# Shaping a minibinder against a thioesterase domain

The target is a thioesterase domain-containing protein from Betaproteobacteria. Its site spans a face of β-strands, the adjoining loops and short helical stretches. Every structure and outcome here is a computed prediction, untested by experiment.

Target sequence: MRNMTNQISAADSVLEQWLADEDARRAVMNNGVGPGVVTPAQMAGKNGLEAMQATLQGLAPYPSIGKTLDFMLMEVDEGRAVFQGTPGPAHLNPMGGIHGGWYAAILDSALGCAVHSKMVAGRGYTTAELSVNLVKAIGKTSRVRAIGTVLHCGRQLATAEAKLVGPDGTLYAHATTTCLVFEIPSQLKV

Starting binder, 63 residues: KKKFTAAEREELLQRLLKSLESAFKVYLKNRGKKKITPAQMDWANSIAESIFDQLVAAQEAAQ

Here is the predicted structure of the unmutated complex.
């Protein structure tokens, strides 16, 4: 007998996993220090990856732009970061589409965190160039992920790429960044 | 309460700026530029000052 089962599509399974991941992350973040600017005590002795992991664990503040724009850090590894976003009615351009700046902000966050995760203690970074290509409009999808990956990390420059994808693998945008890498005088570190 | 003196602030700012300018010069050279323009130097100075002010404020508020 042929069974016409109600298969959950691969995209539906990915979305279900992404929502479960978000619930777990929100529980951690709700018990954490909240949005803000990191203090020297929170950063003392940490390299960039350890700093980002502390944020992921709620032990250091997450950037307030993520609260304003409804996106959050989901994963960080050395040279890689993932943000998940909930684009919606608060993020529209005047024509009713998701504002191009919303794409850019979540992609910049993934790019910057990926670069940050490569910083040794006592090094900082700042964005010198962000290039974003919008390739498909975000429609009614409930969640997207920005996935940032370092391409190069030297003493003075770091570069990364990122893509913004839906749970079905749809590519909405991609981006690149070049960051300046600089030494922080020890008196300004903790 | 611990605060940096004016001389300490100037020295630390110049060290930060020197590191940032060095990275910026490499960035510009890679894009085919031979020298920093006055406008580009103004941008580098403003970024260094902004980062410095944030780091000093964070350090002094840690009291």
């Amino acid at each position: 007998m042929r069974n016409m089962t109600n298969q959950i599509s691969a995209a539906d399974s990915v979305l279900e996993q992404w929502l479960a991941d978000e619930d777990a992350r929100r529980a951690v973040m709700n018990n954490g220090v909240g949005p803000g600017v990191v203090t020297p005590a929170q950063m003392a002795g940490k390299n960039g990856l350890e700093a980002m992991q502390a944020t992921l664990q709620g032990l250091a503040p997450y950037p307030s732009i993520g609260k304003t724009l409804d996106f959050m850090l989901m994963e960080v590894d050395e040279g890689r970061a993932v943000f998940q976003g909930t684009p919606g009615p608060a993020h529209l351009n005047p024509m009713g589409g998701i504002h191009g700046g919303w794409y850019a902000a979540i992609l910049d966050s993934a790019l910057g965190c990926a670069v940050h995760s490569k910083m040794v203690a006592g090094r900082g970074y700042t964005t010198a160039e962000l290039s974003v290509n919008l390739v498909k409009a975000i429609g009614k999808t409930s969640r997207v992920r920005a996935i940032g990956t370092v391409l190069h990390c030297g003493r003075q420059l770091a570069t990364a790429e990122a893509k913004l994808v839906g749970p079905d693998g749809t590519l909405y945008a991609h981006a690149t960044t070049t960051c300046l890498v600089f030494e922080i005088p020890s008196q300004l570190k903790v | 309460k611990k605060k940096f003196t004016a001389a300490e602030r100037e020295e630390l700012l110049q060290r930060l700026l020197k590191s940032l300018e060095s990275a910026f010069k490499v960035y510009l050279k890679n894009r085919g530029k031979k020298k920093i323009t006055p406008a580009q130097m103004d941008w580098a100075n403003s970024i260094a000052e902004s980062i410095f002010d944030q780091l000093v404020a964070a350090q002094e508020a840690a009291q």

The binder's first helix lies across target Leu180 and Phe182, while its second reaches target Leu188 and Pro40. Each round mutates the best binder so far, called the template, and is compared with it.

## Round 1

Q: Binder Phe4, Leu12 and Arg15 meet the target's Pro185–Leu188 stretch, with Arg15 hydrogen-bonding to Gln187. Binder Leu20 rests on target Leu180 and Phe182. What does F4L+L12M+R15Q+L20W do?

A: The set is computed to be unfavorable. Met12 keeps its contacts and Trp20 adds target Thr126, but Leu4 loses steady contact and the hydrogen bond disappears. Any of these changes could contribute.

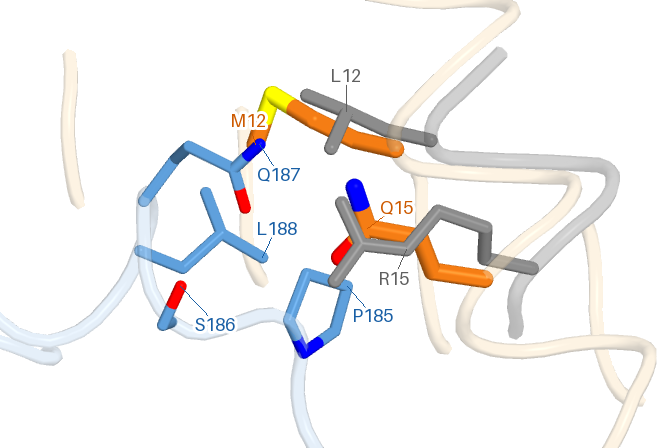
L12M and R15Q near target Pro185, Gln187 and Leu188, with old side chains gray, new ones orange and target residues blue. Here and below, any dashes link polar atoms that lie close in one sampled model; the description keeps to bonds found in a majority of the models.

## Round 2

Q: Binder Leu20 and Phe24 both touch target Leu180. How does L20E+F24L fare?

A: It is predicted to be very harmful, and no reliable bound arrangement emerges. A plausible cause is the cost of burying glutamate's charge against a hydrophobic patch.

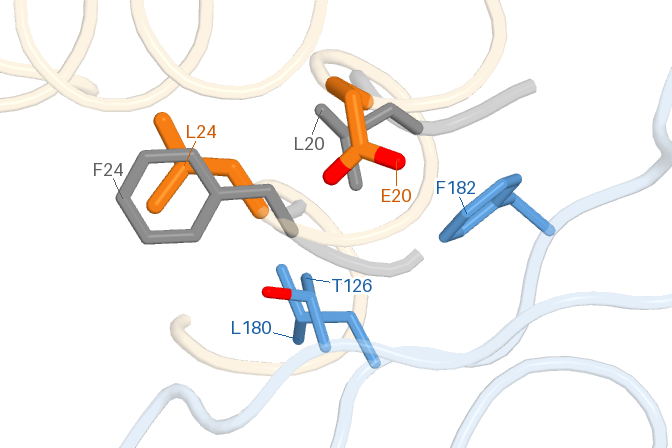
L20E and F24L overlaid on the template's pose, beside target Thr126, Leu180 and Phe182.

## Round 3

Q: Binder Phe4, Leu12 and Leu55 all contact target Leu188, while Asn30 grazes target Leu157. What about F4H+L12D+N30H+L55I?

A: This is computed to be strongly unfavorable. His30 gains Leu157 and Ile55 holds Leu188, but His4 and Asp12 both lose Leu188, and binder Arg15 lets go of the target. Polar replacements probably cover this nonpolar stretch poorly.

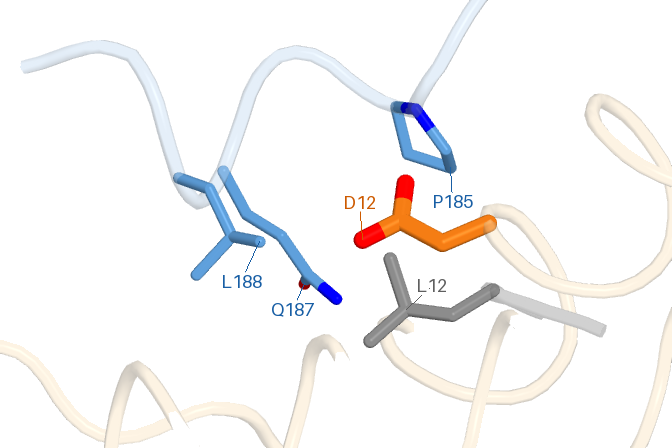
L12D beside target Pro185, Gln187 and Leu188.

## Round 4

Q: Binder Ala23 sits against target Gln156 and Leu180, and Ala58 against target Pro40. With Leu20 and Asn30 also changing, what follows from L20M+A23H+N30V+A58W?

A: The combination is predicted to be severely harmful, leaving the binder's placement uncertain. Large rings replacing two alanines may crowd the interface.

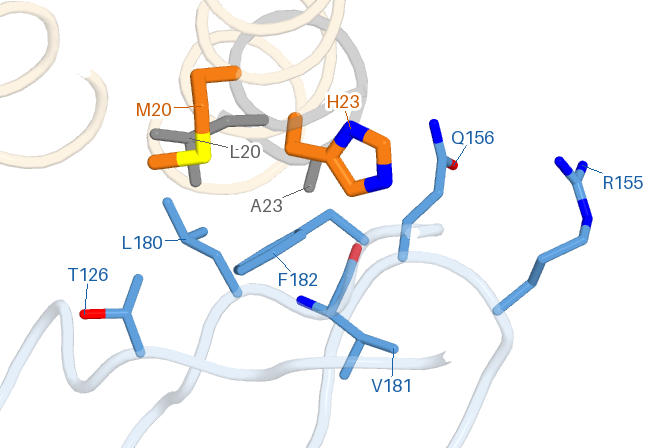
A23H and L20M near target Gln156, Leu180, Val181 and Phe182.

## Round 5

Q: Binder Gln59 only brushes target Pro40 and the Gln187–Val190 tail. What happens when it changes alongside the interface residues Phe4, Arg15 and Leu20, in F4S+R15E+L20V+Q59W?

A: The result is computed to be unfavorable. Trp59 contacts target Leu188 and hydrogen-bonds to the Gln187 backbone. However, Ser4 disengages, Glu15 lacks arginine's hydrogen bond and Val20 misses target Leu180, losses that may outweigh the gain.

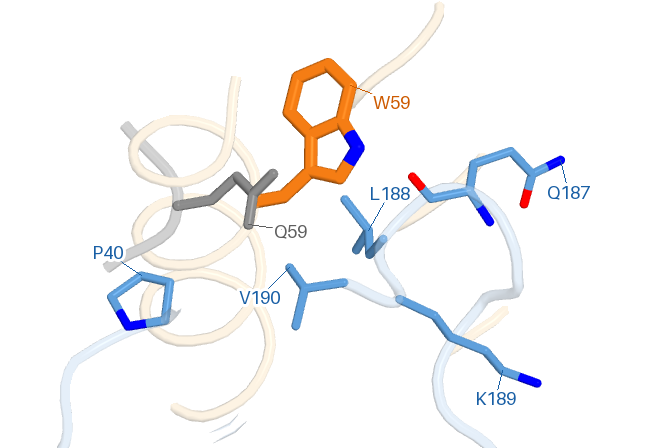
Q59W among target Pro40, Gln187, Leu188, Lys189 and Val190.

## Round 6

Q: Binder Arg15 touches target Pro185 and Gln187, and Ala23 touches target Gln156 and Leu180. What is the effect of R15Q+A23S?

A: The pair is predicted to be helpful and becomes the template. Gln15 hardly meets the target, while Ser23 hydrogen-bonds to the backbone of target Gln156 and Val181. A small hydroxyl satisfying backbone groups is the likelier benefit, although neither mutation is tried alone.

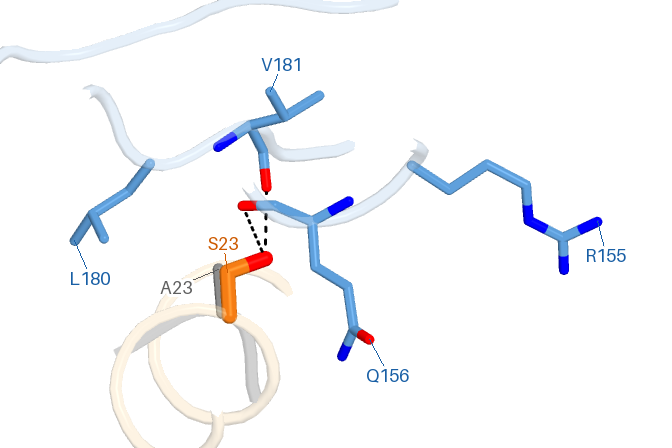
A23S beside target Arg155, Gln156, Leu180 and Val181.

## Round 7

Q: Binder Leu16, Leu20 and Ile51 surround target Phe182, and Phe24 touches target Leu180. Where does L16W+L20A+F24L+I51L lead?

A: It is computed to be unfavorable. Trp16 and Leu51 reach new partners, including target Gly124, but neither Ala20 nor Leu24 holds Leu180. Uncovering that leucine may cost more than the new contacts return.

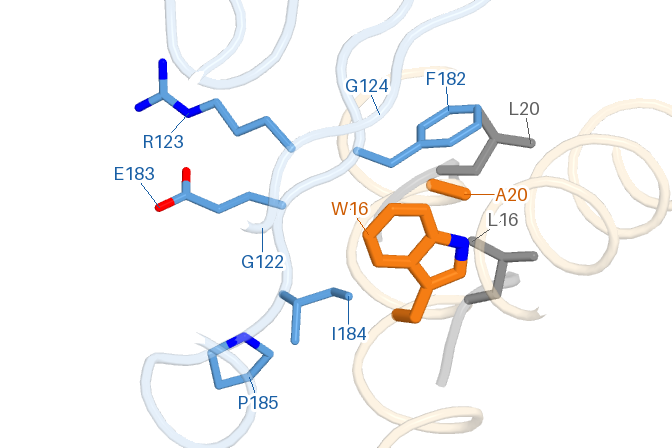
L16W and L20A near target Gly124, Phe182, Glu183, Ile184 and Pro185.

## Round 8

Q: Binder Leu16 contacts target Phe182 and Pro185, while Ile51 contacts target Thr126 and Phe182. How does L16V+I51S compare?

A: These mutations are predicted to be harmful. Val16 keeps both partners, but Ser51 has no lasting contact, and binder Trp43 leaves target Leu180. The smaller side chains probably loosen the packing around Phe182.

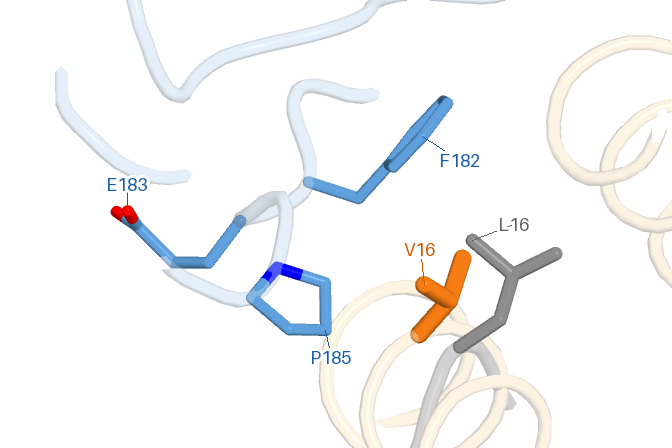
L16V beside target Phe182, Glu183 and Pro185.

## Round 9

Q: Binder Tyr27 lies on target Ala128, Thr178 and Leu180. Ile47 skims target Thr126, Gln54 has no steady partner, and Leu55 touches target Ile184 and Leu188. What does Y27F+I47V+Q54M+L55N bring?

A: The set is computed to be favorable, and all four mutations carry forward. Phe27 adds target Glu129, Val47 settles on Thr126, and Asn55 keeps leucine's partners. Met54 reaches target Pro40 and Met43, a new hydrophobic contact that may explain part of the gain.

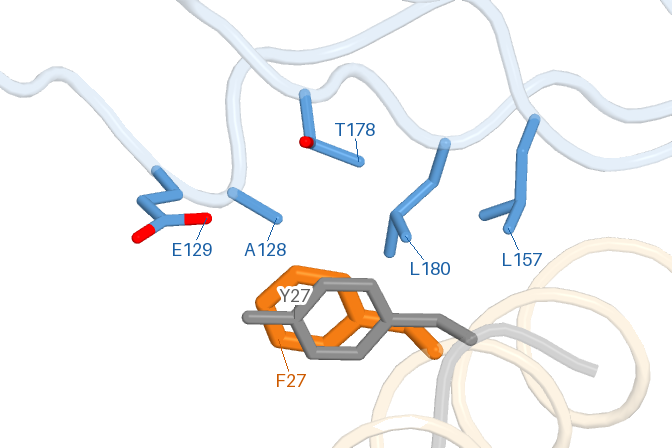
Y27F among target Ala128, Glu129, Leu157, Thr178 and Leu180.

## Round 10

Q: Binder Ser22 hydrogen-bonds to target Gln156, and Ile51 rests on target Phe182. What comes of S22A+I51L?

A: The pair is predicted to be very harmful. Ala22 has no hydroxyl and scarcely reaches Gln156, while Leu51 still contacts Phe182. The missing hydrogen bond is the visible suspect, though leucine's different branching could also matter.

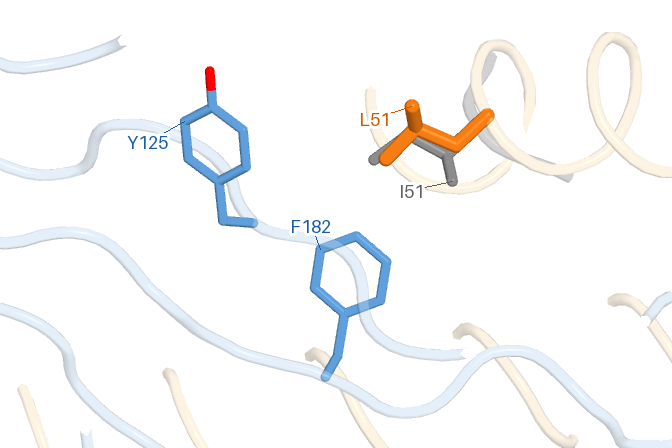
I51L beside target Tyr125 and Phe182.

## Round 11

Q: Binder Phe24 touches target Leu180, Trp43 touches target Thr126 and Leu180, and Gln59 touches target Leu188. Ala39, in the binder's loop, has no regular partner. How does F24M+A39G+W43F+Q59V perform?

A: It is predicted to be helpful and gives the new template. Met24 and Val59 keep their positions' contacts, Gly39 stays off the target, and Phe43 largely withdraws. Elsewhere, binder Leu16, Ala48 and Met54 gain target Ile184, Phe182 and Thr39, respectively. The helices may seat better, with valine also suiting nonpolar Leu188.

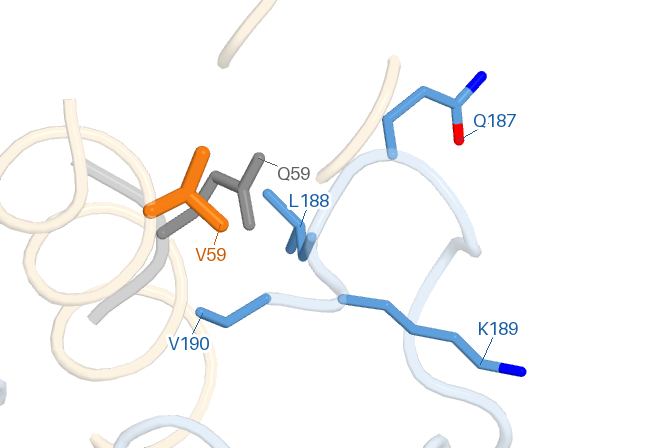
Q59V beside target Gln187, Leu188, Lys189 and Val190.

## Round 12

Q: Binder Gln15 grazes target Pro185, and Leu16 contacts target Phe182, Ile184 and Pro185. Binder Phe52 meets target Leu188, and Ala57 meets target Pro40. What about Q15F+L16Y+F52L+A57R?

A: This is computed to be highly unfavorable. Phe15 and Tyr16 gain contacts and Arg57 keeps Pro40, but Leu52 nearly loses Leu188, and binder Ala48, Met54 and Asn55 each lose a partner. The added bulk may displace the second helix.

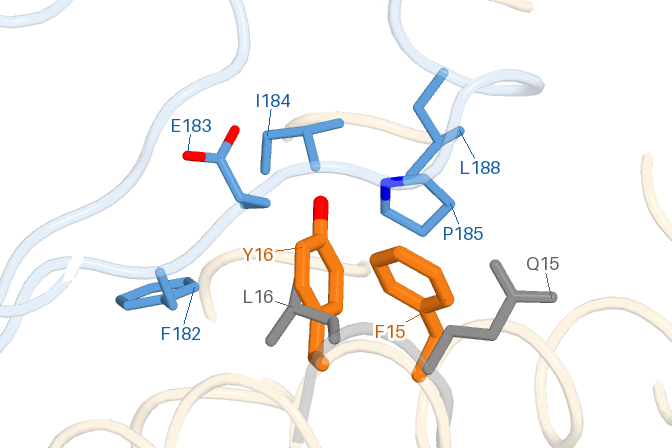
L16Y and Q15F near target Phe182, Glu183, Ile184, Pro185 and Leu188.

## Round 13

Q: Binder Leu12 lies against target Pro185 and Gln187, and Ala58 against target Pro40. What does L12W+A58Q change?

A: The design suffers, as the pair is predicted to be strongly harmful. Trp12 adds target Leu188 and Gln58 keeps Pro40, yet binder Met54 loses target Thr39 and Met43, and Ala48 loses target Phe182. Either larger residue could be levering the second helix away.

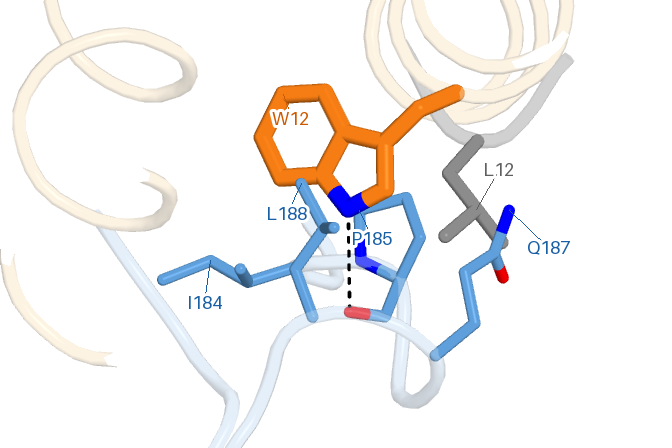
L12W beside target Ile184, Pro185, Gln187 and Leu188.

## Round 14

Q: Binder Ser23 bonds to the backbone of target Gln156 and Val181, and Leu20 covers target Leu180 and Phe182. Binder Ala44 skims target Thr126 and Leu180, and Ala57 touches target Pro40. How does L20M+S23R+A44L+A57S fare?

A: It is computed to be very unfavorable. Arg23 touches more residues but keeps only the Val181 bond, binder Ser22 loses its bond to Gln156, and Met20 loses Leu180. Leu44 and Ser57 add nothing. Position 23 may lack room for arginine, as for histidine earlier.

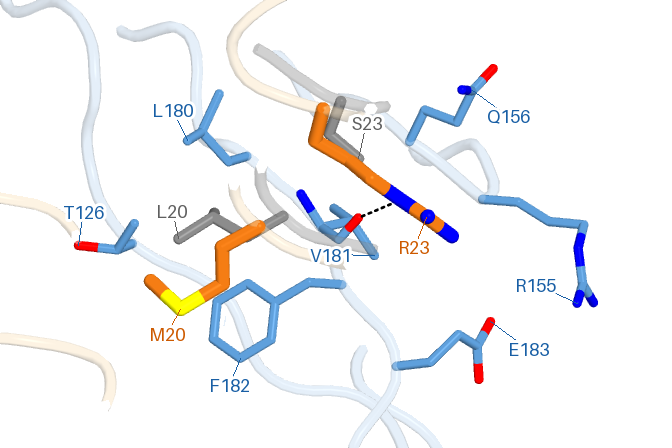
S23R and L20M near target Gln156, Leu180, Val181 and Phe182.

## Round 15

Q: Binder Leu20 bridges target Leu180 and Phe182, while Met54 spans target Val38, Thr39, Pro40 and Met43. What results from L20I+M54Y?

A: The pair is predicted to be harmful. Ile20 retains only Phe182, and Tyr54 only Pro40. Branched isoleucine and a rigid ring probably follow these surfaces less well than leucine and flexible methionine.

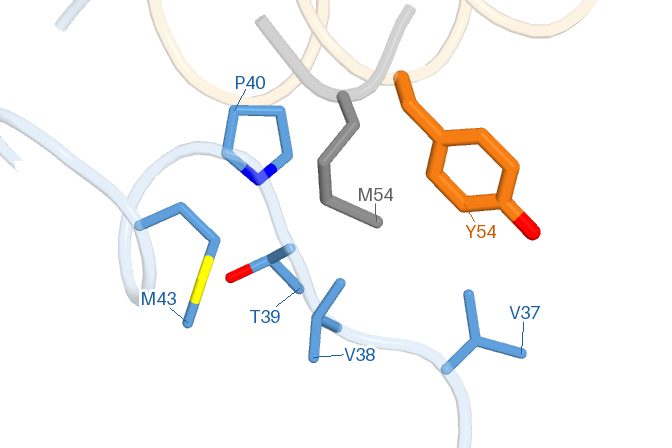
M54Y beside target Val37, Val38, Thr39, Pro40 and Met43.

## What this target wants

The best design comes from round 11 and carries R15Q+A23S+F24M+Y27F+A39G+W43F+I47V+Q54M+L55N+Q59V. It is computed to be far more favorable than the start, with a confidently modelled interface.

Final binder: KKKFTAAEREELLQQLLKSLESSMKVFLKNRGKKKITPGQMDFANSVAESIFDMNVAAVEAAQ

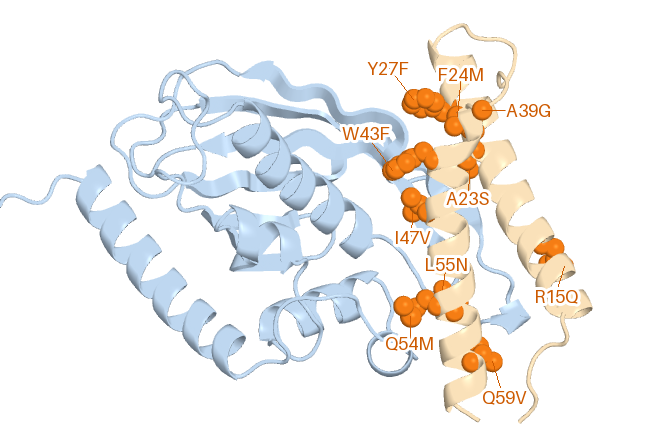
The final complex, with the target pale blue, the binder pale orange and side chains that differ from the start as orange spheres.

The predictions favor hydrophobic cover over target Leu180 and Phe182, supplied by binder Leu16, Leu20, Met24, Phe27 and Ile51. Every variant replacing Leu20 does worse, though always alongside other mutations. Beside this patch, they favor small hydroxyl side chains: binder Ser19, Ser22 and Ser23 hydrogen-bond to target Glu183, Gln156 and Val181. Binder Arg31 keeps a salt bridge to target Glu129 throughout the successive improvements that end in this design, as far as the starting and final models show.

Toward the edges, the models favor nonpolar binder Phe4, Leu12, Phe52 and Val59 along target Pro185–Leu188, and flexible Met54 with small Ala57 and Ala58 around target Pro40. They argue against charge at binder positions 12 and 20, bulk at 16, 23 and 58, and removing the Ser22 hydroxyl. A larger side chain that gains contacts is a poor bargain when its neighbors lose theirs.